Interviewer: The target is a MarR family winged helix-turn-helix transcriptional regulator from Pseudomonas.

Target sequence: MAEAVVGHNLTTVEFRMLYVLANGVAVTPTQCSRSLNITMSTVSNIIGRLEDKGCIIRRRDQPDRRKITLEPSDLGLEIFELVQNKLCRLWERGLTDLGPRL

Starting minibinder: QNSSSAFAELIILSAGALIKMLVERGISEEEAKKVGEAMVEFIEKLPKSEIASLNIDEVMKLVKKVAGDSPKAKIILEIIRKGLESVKKEAQ

Here is the predicted structure of the unmutated complex.
Amino acid sequence: MAEAVVGHNLTTVEFRMLYVLANGVAVTPTQCSRSLNITMSTVSNIIGRLEDKGCIIRRRDQPDRRKITLEPSDLGLEIFELVQNKLCRLWERGLTDLGPRL
Amino acid sequence: QNSSSAFAELIILSAGALIKMLVERGISEEEAKKVGEAMVEFIEKLPKSEIASLNIDEVMKLVKKVAGDSPKAKIILEIIRKGLESVKKEAQ
Repeated sequence: MAEAVVGHNLTTVEFRMLYVLANGVAVTPTQCSRSLNITMSTVSNIIGRLEDKGCIIRRRDQPDRRKITLEPSDLGLEIFELVQNKLCRLWERGLTDLGPRL
Repeated sequence: QNSSSAFAELIILSAGALIKMLVERGISEEEAKKVGEAMVEFIEKLPKSEIASLNIDEVMKLVKKVAGDSPKAKIILEIIRKGLESVKKEAQ
């Protein structure tokens, strides 16, 4: 396992869900399913795991009580930014070998 | 753990970071997303047997197909090839 998410015990798909929530690509479980190309059953499991890790918050604001929305917690945003920065550095490390043009 | 499977997984994990890096280097958000999303889709559709042998050249064939042959596309290809070398090293 590319353990992938770099010192915070998130799986790849858990980080991908956090990514789409953090960037506003998705705010509902259905949107997460579409964005990540995974089943609603899988989305439900990932939401549960991210909630257990304190990384997302579930909201049930009006007007439709049957609908929930999701957002990263403060901890979730912190983890997202830390991992994203490490991944950016990984890609940028390769560019150092290209020399000053880049 | 198979290093080619780790390579594939790390590409998927870091696609958002790649997109962000390309935009920071002057590539349009539209073009950066097009390339990054195509890479993820390509890997997600691979059979397990092909994931086990995935290498940089296979990914670069896809990127070239998506980015085209403009001068801007050549810059994208150069950036992505060097980045993939770093990603593969990390996966090992």

Designer: Every structure and outcome here is computed, and none is measured.

Interviewer: Is predicted binding lost with S14I?

Designer: Yes, it declines sharply. The binder's S14, in helix 1, touches target L87 and hydrogen-bonds to W91. With isoleucine, no reliable complex emerges, perhaps because it is bulkier and lacks the hydroxyl.

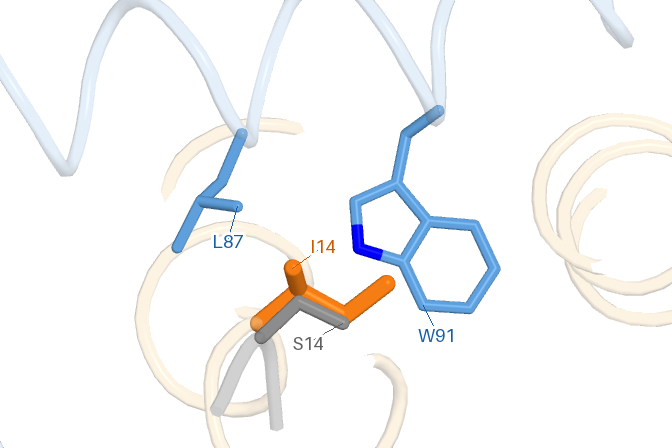
S14I near target L87 and W91, with the old side chain gray, the new one orange and target residues blue. Throughout, dashed lines are the polar contacts of just the one model drawn; some don't hold up in repeat predictions, and the text doesn't count them.

Interviewer: I only have budget for predicted improvements. Does K20Q with R25D and L84F qualify?

Designer: It doesn't; predicted binding drops steeply. Originally, K20 grazes target N85 and C88, R25 rests on L95, and the binder's L84 meets W91. The new design has no dependable placement, so blame is hard to assign.

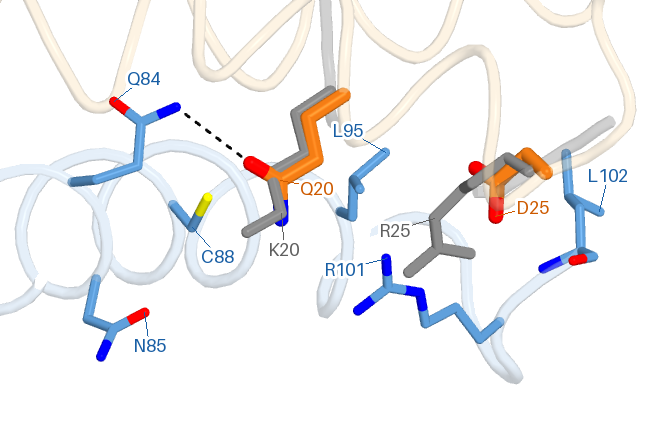
R25D and K20Q near target N85, C88 and L95.

Interviewer: How does predicted affinity change with E24G?

Designer: It holds steady. Glycine removes a negative charge close to target E92, and its backbone hydrogen-bonds to R101. Helix 1 may pay for that relief in flexibility.

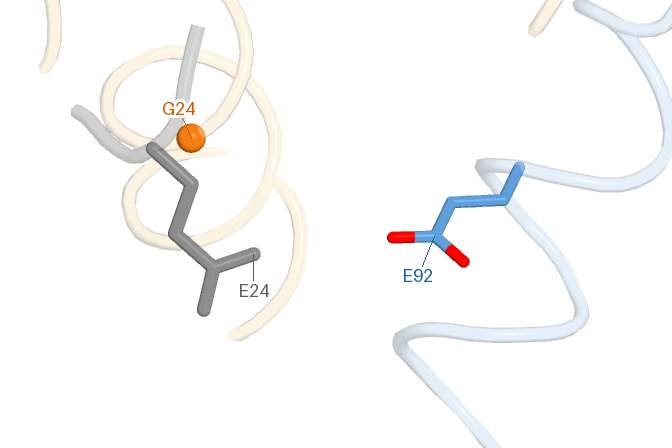
E24G near target E92.

Interviewer: Tell me plainly whether R25Y is predicted to help or harm.

Designer: Neither, really. Tyrosine keeps the contact with target L95 and adds R101, which also forms a salt bridge with the binder's E24. The extra contacts bring no clear benefit.

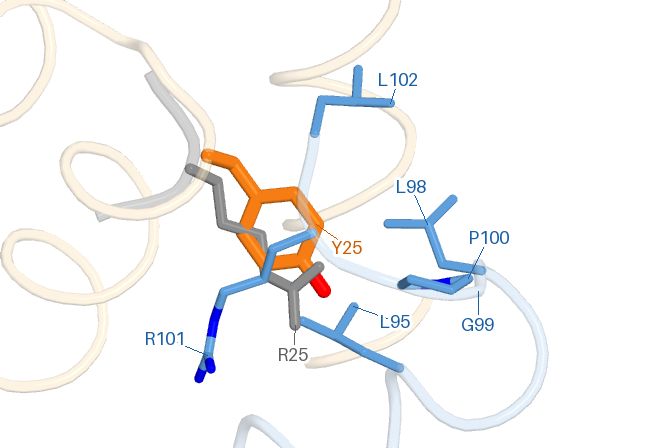
R25Y near target L95 and R101.

Interviewer: Verdict on K20W?

Designer: Detrimental, by prediction. Lysine only brushes target N85 and C88, while tryptophan lies against C88. The contacts don't explain the decline, though the large ring may fit awkwardly.

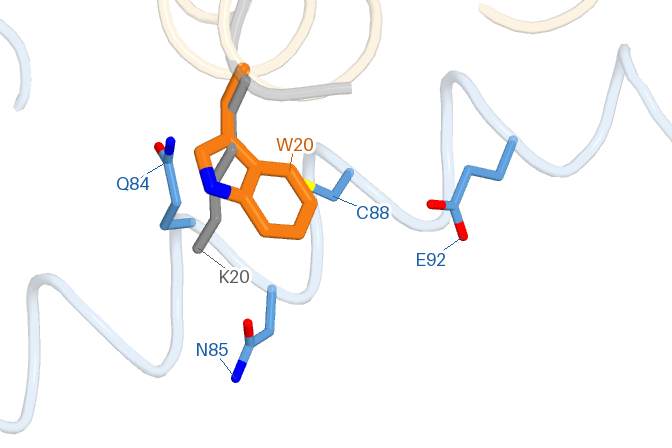
K20W near target N85 and C88.

Interviewer: Are R25K, K82N and S86K together expected to enhance or reduce affinity?

Designer: They're expected to reduce it greatly. In the baseline, R25 touches target L95, K82 touches L98, and S86 hydrogen-bonds to the backbone of target L90. No credible complex remains. Losing serine's bond could matter, but it isn't tested alone.

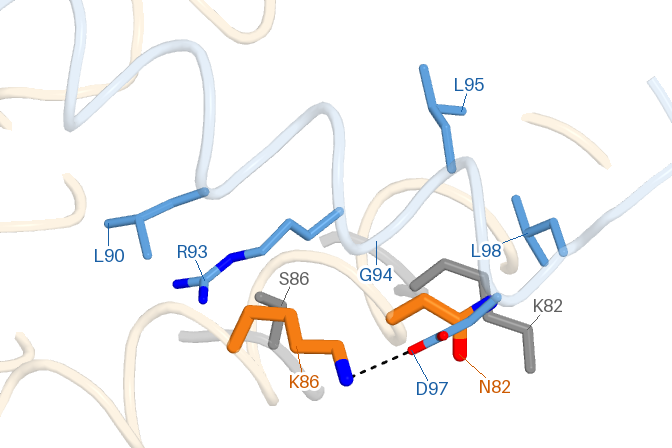
S86K and K82N near target L90 and L98.

Interviewer: Does predicted binding suffer with A17T, E78M and K82Y?

Designer: Yes, it declines. T17 keeps alanine's contacts with target L87 and C88 and adds a hydrogen bond to target Q84. However, positions 78 and 82 both leave L98, with Y82 moving to G94 and L95. The binder also loses E9's bond to T12 and S14's contact with L87. No single cause stands out.

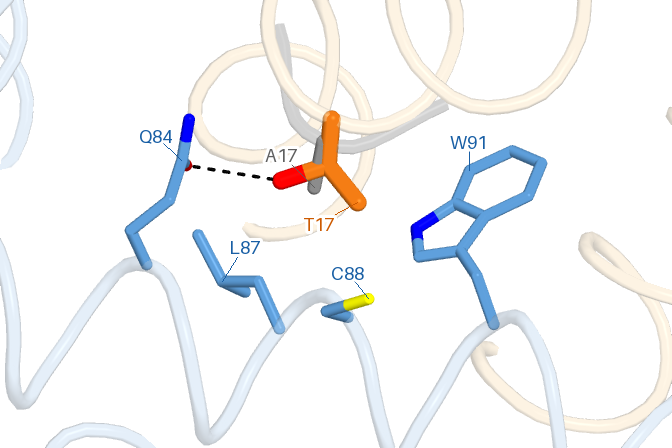
A17T near target Q84, L87 and C88.

Interviewer: Does L84F alone earn a place in my budget?

Designer: It doesn't; predicted binding goes down. Both side chains reach target W91 from helix 5, but with phenylalanine the binder's S14 loses target L87. The larger ring may disturb the neighboring fit.

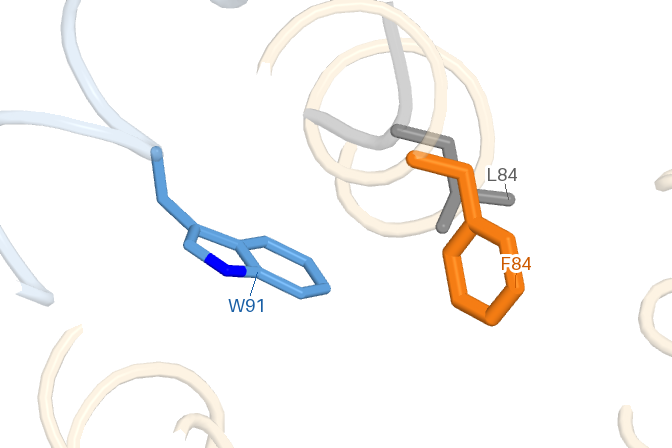
L84F near target W91.

Interviewer: Describe the change in predicted affinity from E9T.

Designer: It falls. Glutamate hydrogen-bonds to target T12 and the backbone of A2. Threonine touches both but bonds to neither, perhaps being too short, and S14 again loses target L87.

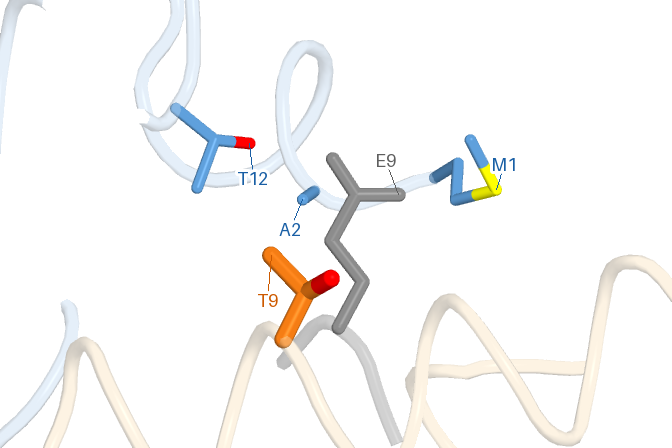
E9T near target A2 and T12.

Interviewer: Does L10V help or harm in the model?

Designer: It harms. Leucine skims target L90, whereas valine sits against A2. The contacts offer little explanation, although valine generally suits helices less well.

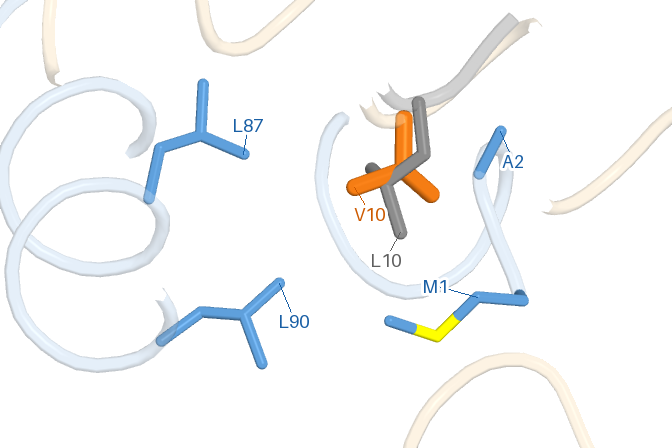
L10V near target A2 and L90.

Interviewer: Your verdict on Q1H, E9K and M21I together?

Designer: Neutral, as predicted. Position 1 makes no lasting contact either way. K9 touches only target A2, without glutamate's hydrogen bonds, and I21 swaps L95 for C88 while keeping W91 and E92. Gains and losses may cancel, but E9's bonds appear dispensable in this combination.

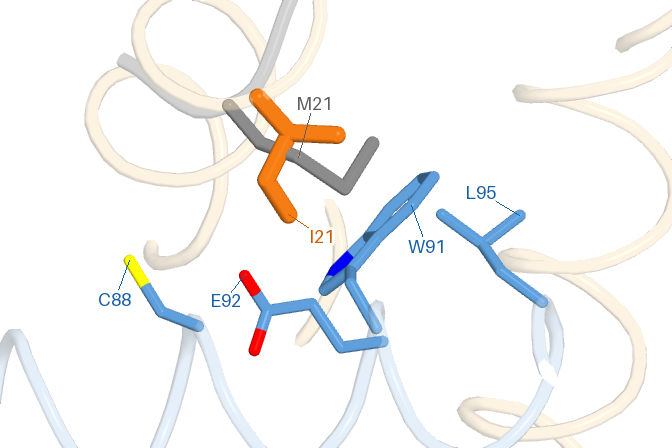
M21I near target C88, W91, E92 and L95.

Interviewer: Should we expect E9S, E78F and L84F to enhance or reduce affinity?

Designer: Expect a large reduction. The original residues meet target A2 and T12, L98, and W91, respectively, and the model cannot settle on a new arrangement. L84F is already unfavorable alone, but the others may contribute.

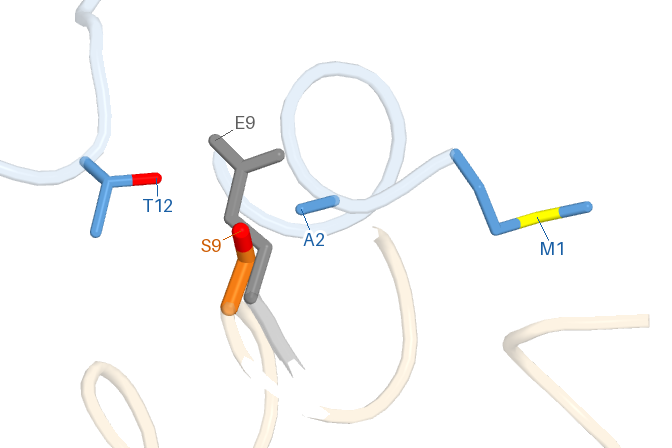
E9S near target A2 and T12.

Interviewer: Is modelled binding lost with E9Q, L10I and G83W?

Designer: Yes, it falls heavily, leaving no trustworthy complex. The baseline has E9's hydrogen bonds, L10 near target L90, and G83 just reaching W91. Tryptophan may overcrowd glycine's space, though this design can't isolate that.

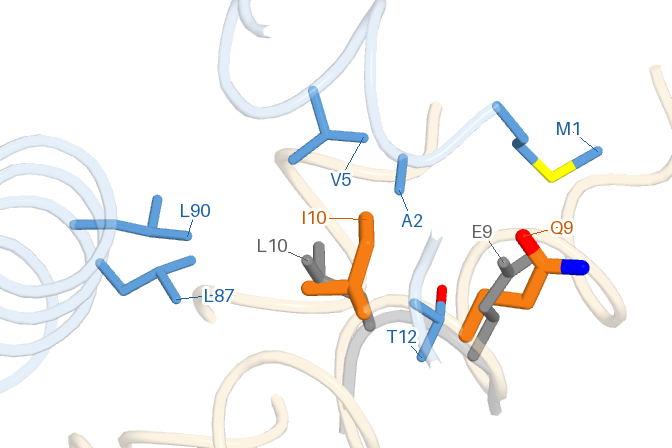
E9Q and L10I near target A2, T12 and L90.

Interviewer: Would L13V with E24G and R25Y qualify for my budget?

Designer: It qualifies; predicted binding goes up greatly, and this becomes the baseline. V13 keeps target T12 and F15 while trading L87 for V6. G24 removes the like charge beside E92, and Y25 touches L95 and L102. The binder's S86 gains a backbone hydrogen bond with R93, while S14 loses its packing against W91.

E24G and R25Y are each neutral alone, which points toward a better fit from the smaller valine. But L13V is never isolated, so the combination may be what counts.

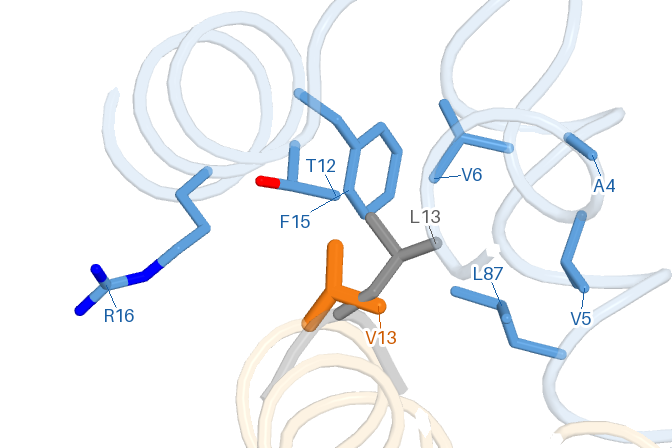
L13V near target V6, T12, F15 and L87.

Interviewer: What happens to predicted affinity with M21R on that baseline?

Designer: It falls. Methionine touches target W91, E92 and L95, while arginine touches C88 and E92 without forming a salt bridge. S86 also loses its backbone bond with R93. A long, charged side chain may suit this largely nonpolar spot poorly.

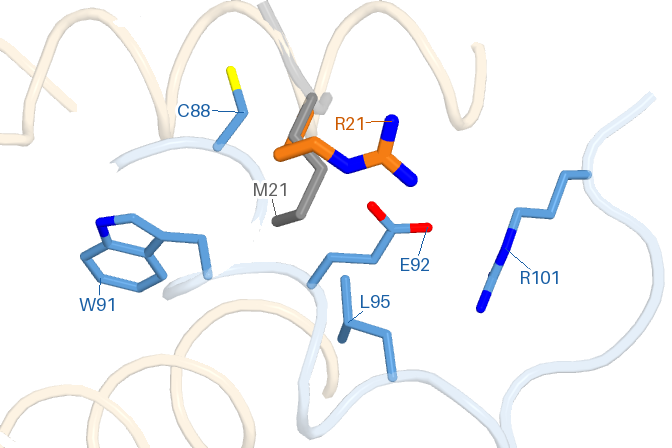
M21R near target C88, W91, E92 and L95.

Interviewer: Plainly, is K82A predicted to help or harm?

Designer: Neither, so the baseline stays. Alanine touches target L95 just as lysine now does, suggesting the charged tip adds little.

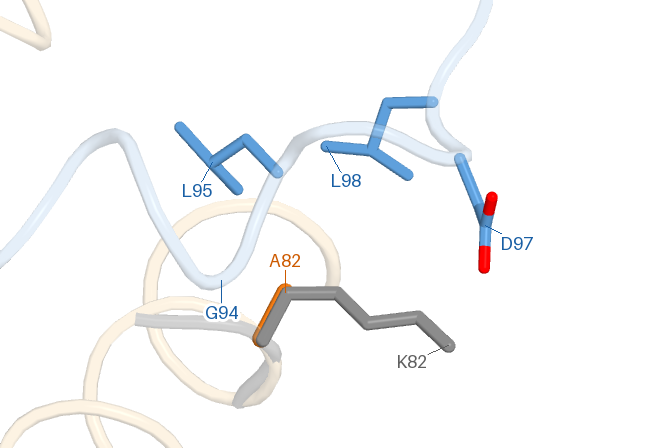
K82A near target L95.

Interviewer: Verdict on L10K, E44M and S86I?

Designer: Strongly detrimental in the model, with no convincing complex. In the baseline, L10 nestles among target A2, V5 and L90, E44 forms a salt bridge with R16, and S86 hydrogen-bonds to L90 and R93. Each substitution changes the chemistry of a contact, so any could be responsible.

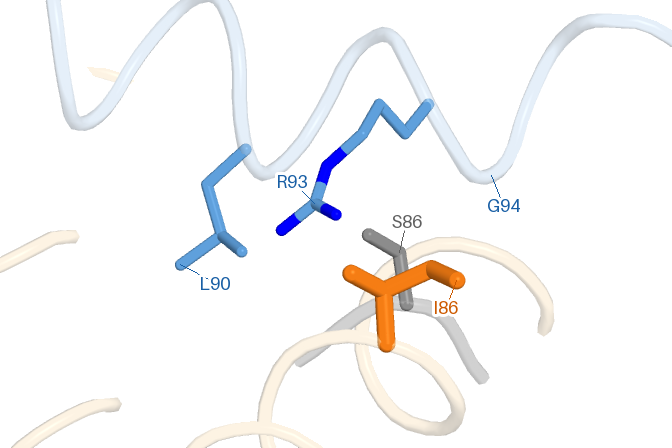
S86I near target L90 and R93.

Interviewer: Is M21V expected to be affinity-enhancing or affinity-reducing?

Designer: Enhancing, and it is carried forward. Valine gives up methionine's contacts with target W91 and L95, touching C88 and E92, while the binder's Y25 gains L98. Arginine touches the same pair and fares worse, so compact, nonpolar character probably makes the difference.

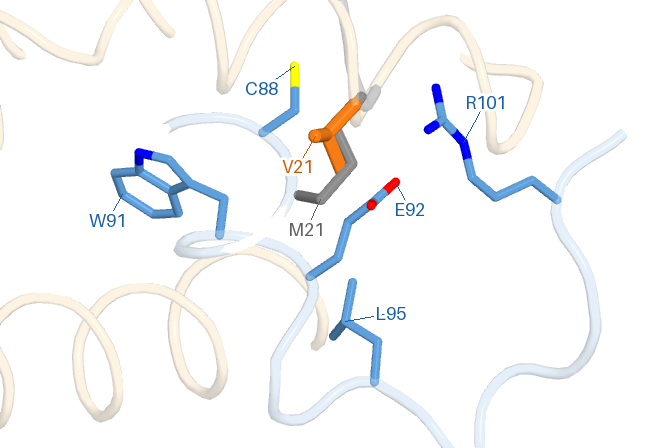
M21V near target C88, W91, E92 and L95.

Interviewer: Which design is best overall?

Designer: The one carrying L13V, M21V, E24G and R25Y. Its predicted binding is far better than the start's, with a confidently modelled interface.

Final sequence: QNSSSAFAELIIVSAGALIKVLVGYGISEEEAKKVGEAMVEFIEKLPKSEIASLNIDEVMKLVKKVAGDSPKAKIILEIIRKGLESVKKEAQ

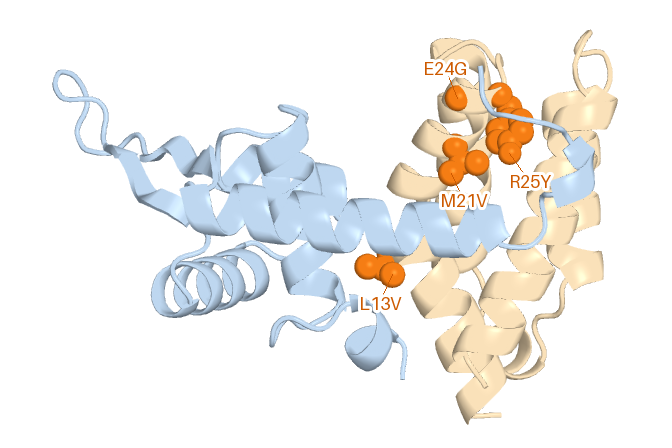
The final complex, with the target pale blue, the binder pale orange and substituted side chains as orange spheres.

Interviewer: What does this target want from a binder?

Designer: The predictions favor close, mostly nonpolar packing from helices 1 and 5. The binder's A17, L18, L84 and V87 cover target L87, C88, L90 and W91. L10 and V13 meet the target's N-terminal region, compact V21 sits against C88 and E92, and Y25 and I79 cover L95.

Small polar side chains suit binder positions 14 and 86, which hydrogen-bond to target W91 and the L90 backbone, though only position 14 is tested alone. Glutamate is preferred over threonine at position 9. The binder's E44 and E90 pair with target R16 and R93, but their individual value is untested. Position 82 tolerates alanine.

The predictions argue against added bulk such as isoleucine at 14, tryptophan at 20 or phenylalanine at 84, and against valine at 10 or arginine at 21. They favor side chains that fit the available space, since extra contacts alone don't reliably help.